# Tuning a minibinder on the helical face of a Fido domain

The surface this binder covered was a long, mostly helical stretch of a bacterial Fido domain-containing protein, with hydrophobic patches bordered by charged side chains and short loops. The 67-residue minibinder lay across it with two helices and the long loop between them.

Target sequence: MIDDHKVIGPQKDIIEVQNAIKAYNQLKTYEPYKIEHFLKAHNLLMNGLIRSSGEFRRTQSGIMRGDQITHIALGADMVPGLMNDLFNYLENDEDLEIIKSCVFHYEMEYIHPFEDGNGRIGRYWQTRILMNVNPIFEFVPIEKLIKDNQQEYYKGLNISDNTEKATVFIEFMLDVINETLRDTIFKKYLADAAAWRNKWVAANRGK

Starting binder: MKPKYTLAQYRAWVAANPDRLDGPEGDGPSGRFRSRRFSFRALVARAELPFSELDEINELIERLSRR

The binder's first helix touched target L96, and its loop ran past target D95, E107 and A166. Its second helix stretched from target I99 and I170 toward A191 and A194.

Every structure and outcome here was computed, and none was measured at the bench. Each round mutated the baseline, meaning the best design so far, and was compared with it. Mutated positions always belong to the binder, and their contact partners to the target.

## Round 1: R20->S

R20->S was predicted to be severely damaging. In the starting design, this loop arginine formed a salt bridge with target D95. Serine is short and uncharged, so it probably could not replace that link. The variant could not be placed reliably on the target, and the starting design remained the baseline.

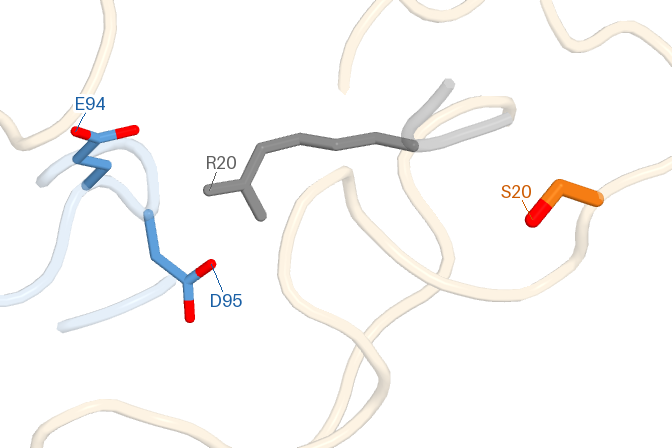
R20->S laid onto the earlier pose near E94 and D95, with the old side chain in gray, the new one in orange and target residues in blue. Here and below, any dashes link polar atoms that lie close in one sampled model; the discussion ignores those that don't recur across predictions.

## Round 2: K4->Y + F38->Y

Predicted affinity rose with K4->Y + F38->Y. Near the binder's N-terminus, K4 had rested against target N132 and made a backbone hydrogen bond with V133, whereas Y4 lay against N134 and P135.

In the long loop, F38 had nestled among target I99, V103, T167 and I170. Tyrosine kept those neighbors, reached A166 and D95, and hydrogen-bonded to D95. An aromatic ring with a polar tip plausibly suits a greasy patch with an acid at its edge, although the gain cannot be assigned to either mutation alone. Binder F40 lost touch with target I99 and binder E53 lost its salt bridge to R182, yet the pair became the new baseline.

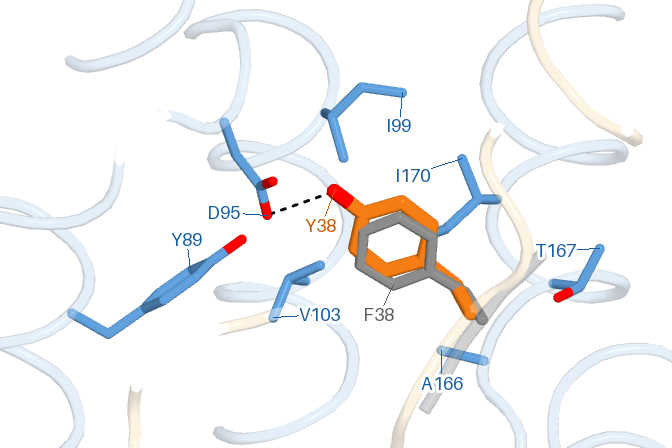
F38->Y with target residues including D95, I99, V103, T167 and I170.

## Round 3: L43->N

With L43->N, predicted affinity fell steeply. Early in the second helix, the leucine had leaned on target T167, I170 and E171. Asparagine is similar in size but polar and less comfortable in a helix, so it may have spoiled both the packing and the local structure. No dependable complex emerged, and L43 stayed.

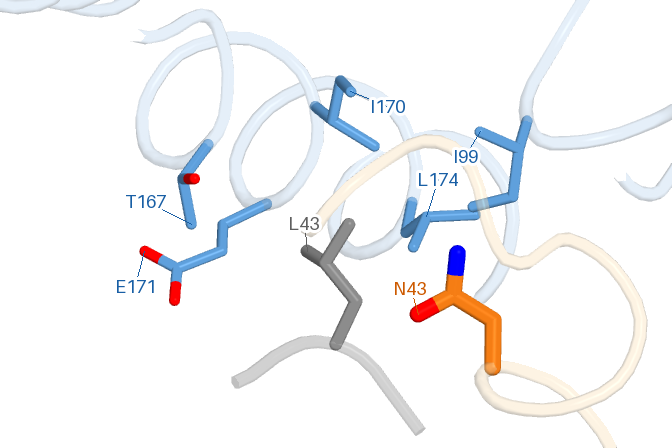
L43->N laid onto the earlier pose beside target T167, I170 and E171.

## Round 4: P50->T

P50->T was predicted to be advantageous. The proline sat within the second helix, touching target I98, I177 and N178. Threonine kept the I98 contact and hydrogen-bonded to N178 through both backbone and side chain. Proline has neither a backbone NH nor a hydroxyl, so the gain likely reflected better pairing with that asparagine.

Elsewhere, binder S35 gained a hydrogen bond to target E107 and binder F40 returned to I99, while binder L43 slipped off T167. T50 joined Y4 and Y38 in the baseline.

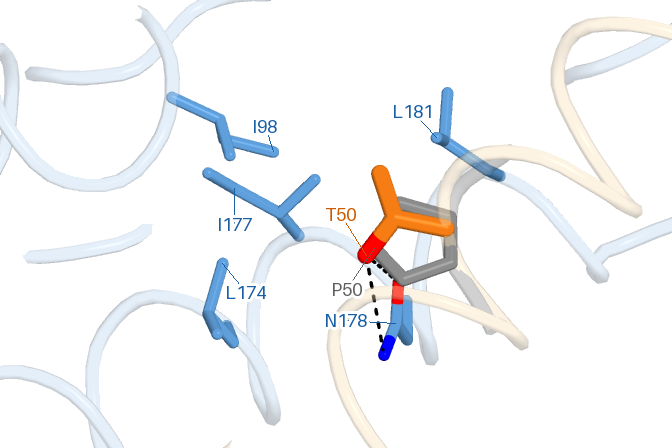
P50->T with target I98, I177 and N178.

## Round 5: F33->I + I61->V

The combination F33->I + I61->V was predicted to be tolerated. In the loop, isoleucine met the same target residues as the phenylalanine had: D85, L86, Y89 and E107. Late in the second helix, valine still covered target A191 and A194. Both sites appeared to accept a smaller hydrophobic group, but without a gain the baseline did not change.

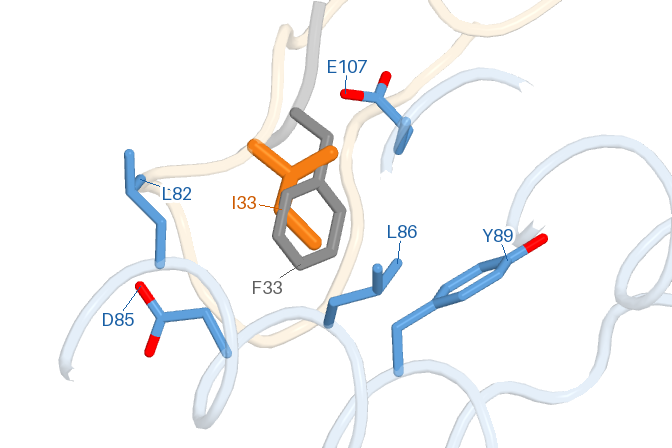
F33->I with target D85, L86, Y89 and E107.

## Round 6: D27->F + R36->N

Predicted affinity dropped sharply for D27->F + R36->N. Loop residue D27 had no consistent partner, and phenylalanine only grazed target D95. R36 had brushed target V103, while asparagine brushed E164.

Such faint contacts explain little. Farther away, binder Y4, Y5 and W13 lost interactions with target N134, V133 and L96, respectively, hinting that an altered loop disturbed the binder's N-terminal end. Neither mutation was kept.

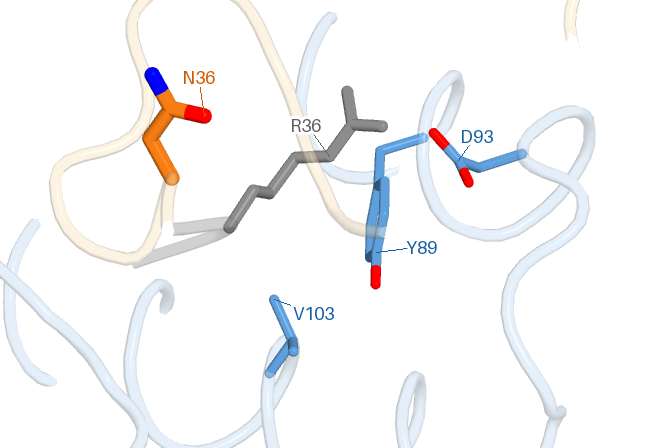
R36->N with target Y89, D93 and V103.

## Round 7: I57->F

I57->F lowered predicted affinity. From the second helix, the isoleucine fitted against target I136, L181, K187 and L190. Phenylalanine kept these partners and added A191, while binder F33 lost contact with target Y89. The rigid, bulkier ring may have fitted less comfortably even though it touched more of the target. I57 was retained.

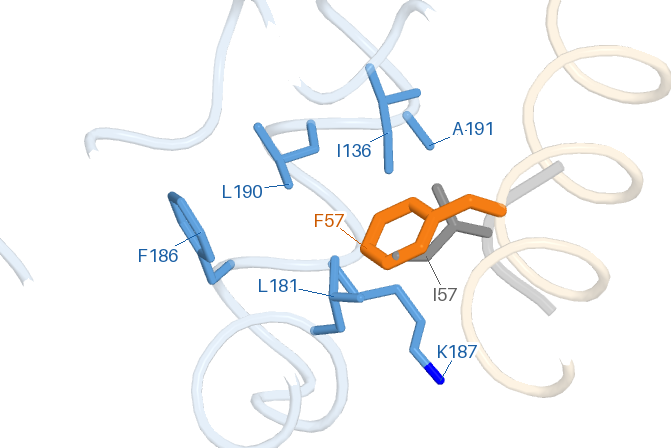
I57->F with target I136, L181, K187, L190 and A191.

## Round 8: S35->N + Y38->R

S35->N + Y38->R was predicted to be highly damaging. S35 had lain against target Y106 and hydrogen-bonded to E107, but asparagine made only a backbone hydrogen bond to K165. Arginine gave up the tyrosine's packing and its bond to target D95, leaving a backbone hydrogen bond to T167.

The loop seemed to shift, since binder R36 took over the backbone pairing with target A166 from R37, and binder S39 let go of T167. A charged side chain probably suits the hydrophobic patch poorly, though either mutation could have contributed. Both were discarded.

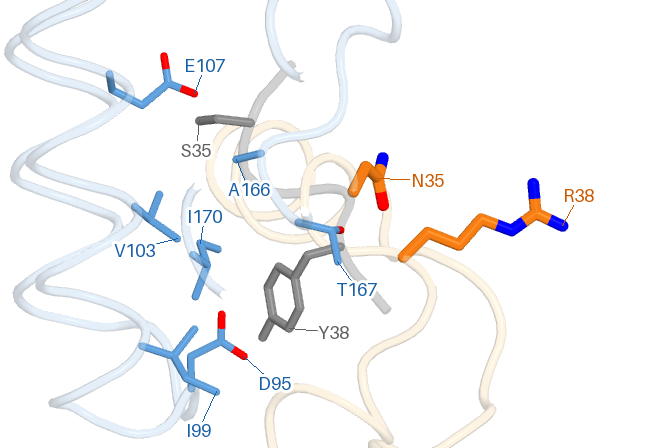
S35->N + Y38->R with target residues including D95, I99, E107, T167 and I170.

## Round 9: T50->S

Predicted affinity held steady with T50->S. Serine lacks threonine's methyl group and no longer touched target I98, but it preserved the hydrogen bonding to N178. This suggested that the polar pairing mattered more here than the packing. Binder P29 and S35 lost their links to target D95 and E107 without evident cost. The baseline kept T50.

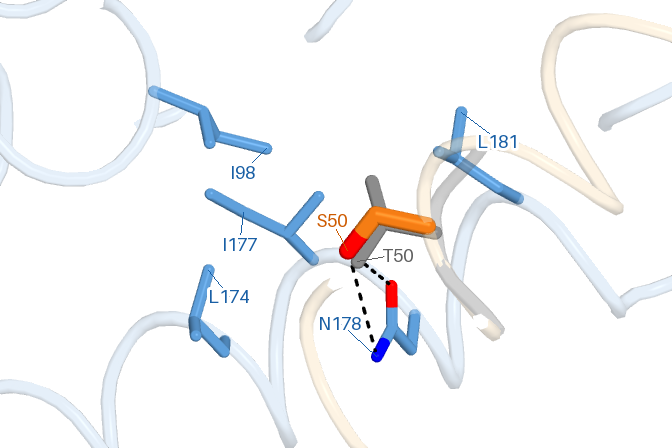
T50->S with target I98 and N178.

## Round 10: D27->N + R34->E

D27->N + R34->E left predicted affinity about where it was. Neither aspartate nor asparagine at loop position 27 engaged the target consistently. R34 had rested on target Y110 and hydrogen-bonded to it, whereas glutamate found no lasting partner. The contacts do not explain why that loss was absorbed, and the pair was not carried forward.

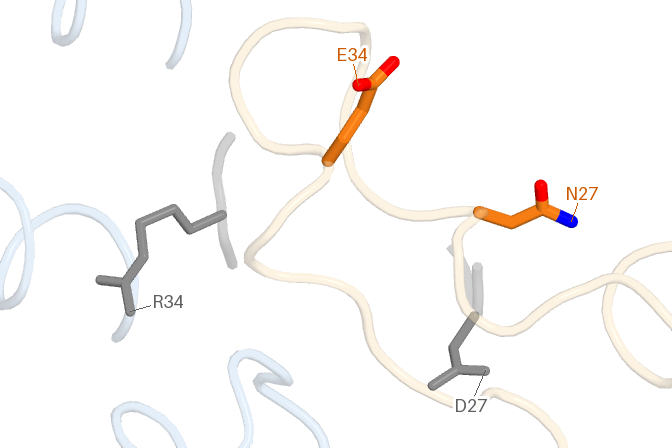
D27->N + R34->E, with the old binder laid onto the new pose and no target residue close enough to draw.

## Round 11: Y4->L

The predictions showed Y4->L to be tolerated. Tyrosine had touched target N134, while leucine settled against L96. Binder P3 picked up target E97 and N132, and binder Y5 lost its backbone hydrogen bond to V133. The N-terminal segment apparently had more than one workable arrangement. Y4 remained in the baseline.

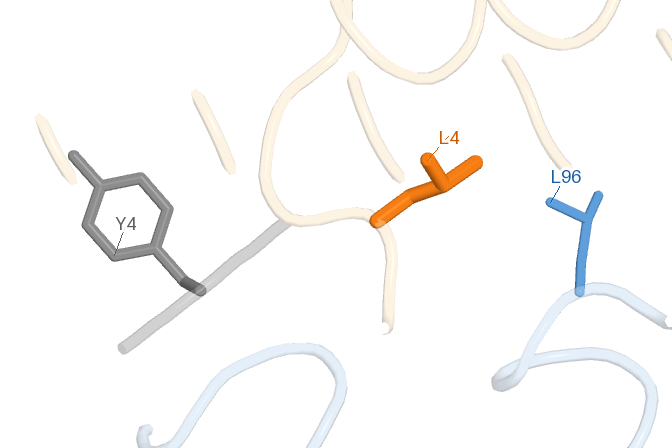
Y4->L near target L96, with the old binder laid onto the new pose.

## Round 12: R37->L

A large fall in predicted affinity followed R37->L. This loop arginine had lain along target K165 and paired its backbone with that of A166. Leucine could in principle make the same backbone bond, so the arginine side chain may have helped hold the loop in a suitable shape. The variant had no trustworthy placement to test that idea against, and R37 stayed.

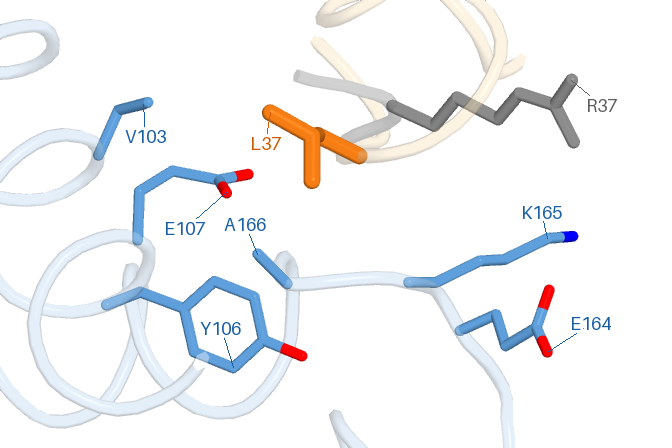
R37->L with target residues including E164, K165 and A166.

## Round 13: R67->K

R67->K made no real difference to predicted affinity. The C-terminal arginine had only skimmed target K199, and lysine made a backbone hydrogen bond to it. Exchanging one long, positive side chain for another at the end of the chain probably altered little, and the baseline stood.

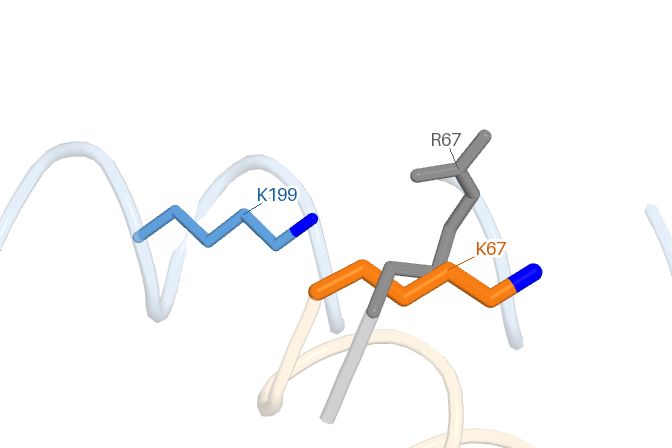
R67->K beside target K199.

## Round 14: A42->E + F51->E

Together, A42->E + F51->E were predicted to be very damaging. Both lie in the second helix, where A42 had been in slight contact with target T167 and E171, and F51 had covered target I98 and V133.

The variant yielded no convincing complex. One glutamate would have approached the like-charged E171, and the other would have put a charge on a hydrophobic patch. Either could account for the fall, and neither was adopted.

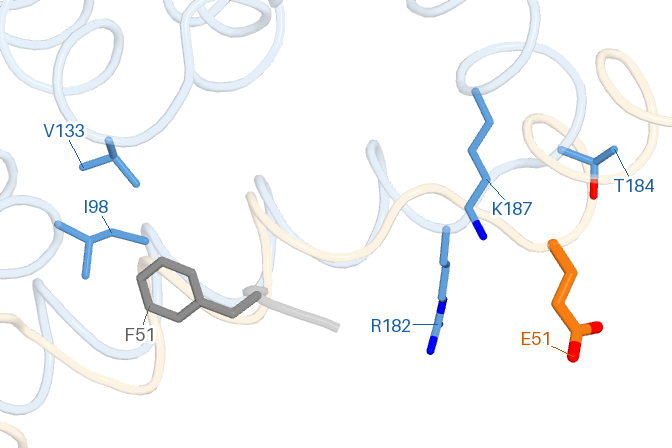
F51->E laid onto the earlier pose, with target residues including I98 and V133.

## Round 15: Y38->W + A42->Y

Predicted affinity fell a long way with Y38->W + A42->Y. Tryptophan still sat against target I99, T167 and I170 but lost the tyrosine's contact and hydrogen bond with D95. Y42 only glanced off target E171, offering little more than alanine had.

Binder S35 also lost its hydrogen bond to target E107, and binder T50 its backbone bond to N178. The added bulk may have nudged the loop and helix out of place, though the two mutations could not be separated. The baseline was unchanged.

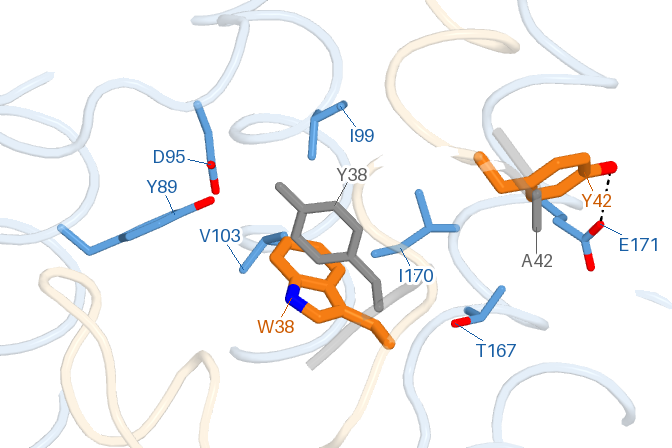
Y38->W + A42->Y with target residues including D95, I99, T167, I170 and E171.

## Round 16: L49->D + L64->M

L49->D + L64->M was predicted to be tolerated. Midway along the second helix, aspartate traded the leucine's contact with target N178 for a salt bridge to R182, perhaps an even exchange. Near the helix's end, methionine reproduced the packing against target A191 and D192 and the backbone hydrogen bond to K199. Both leucines stayed in the baseline.

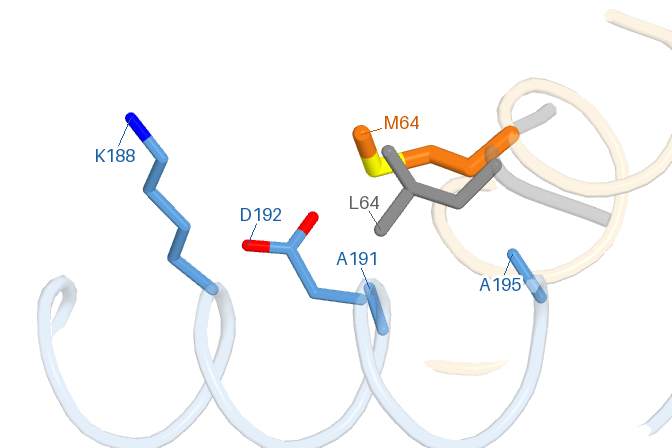
L64->M with target K188, A191, D192 and A195.

## Round 17: R34->E

On its own, R34->E was predicted to be strongly damaging. Glutamate again lost the arginine's packing and hydrogen bond with target Y110. Binder P29, S35 and L49 also lost interactions with target D95, E107 and N178, respectively.

Yet the same mutation had been tolerated alongside D27->N, so the Y110 contact cannot be the whole explanation. Removing the negative charge at position 27 may have offset the one added at 34, but the contacts do not establish this. R34 was kept.

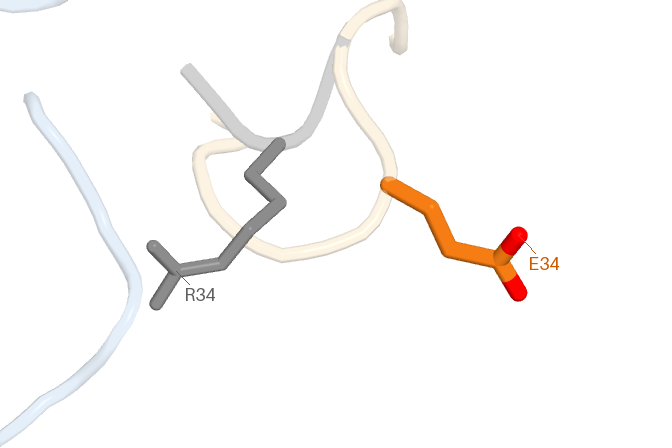
R34->E, with the old binder laid onto the new pose and no target residue near enough to draw.

## The final design

The best design was the baseline set in round 4, carrying K4->Y + F38->Y + P50->T. Its predicted affinity was far above that of the start, and its interface was modelled with confidence.

Final binder: MKPYYTLAQYRAWVAANPDRLDGPEGDGPSGRFRSRRYSFRALVARAELTFSELDEINELIERLSRR

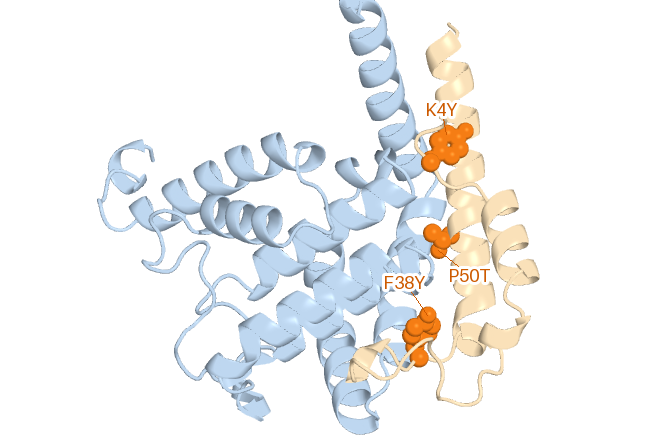
The whole final complex, with the target in pale blue, the binder in pale orange and the side chains that differ from the start as orange spheres.

## What this target wants from a binder

The predictions favored a hydrophobic core of binder Y38 and L43 over target I99 and I170, F51 over I98 and V133, and I57 against I136, L181 and L190. The support for L43 and I57 came from single mutations, while that for Y38 and F51 came from pairs. Tyrosine at 38 also reached target D95 with its hydroxyl.

Around this core, the predictions favored threonine or serine at binder position 50 to hydrogen-bond with target N178, arginine at 20 to meet D95, and arginine at 37 beside K165 and A166. Arginine was also the safer choice at 34, where glutamate was tolerated only with D27->N. Binder positions 4, 33, 49, 61, 64 and 67 accepted the alternatives tried without a predicted gain.

The predictions argued against polar or charged groups on the hydrophobic patches, extra bulk at 57 or around 38 and 42, and removing the loop's arginines, even where their contacts looked modest.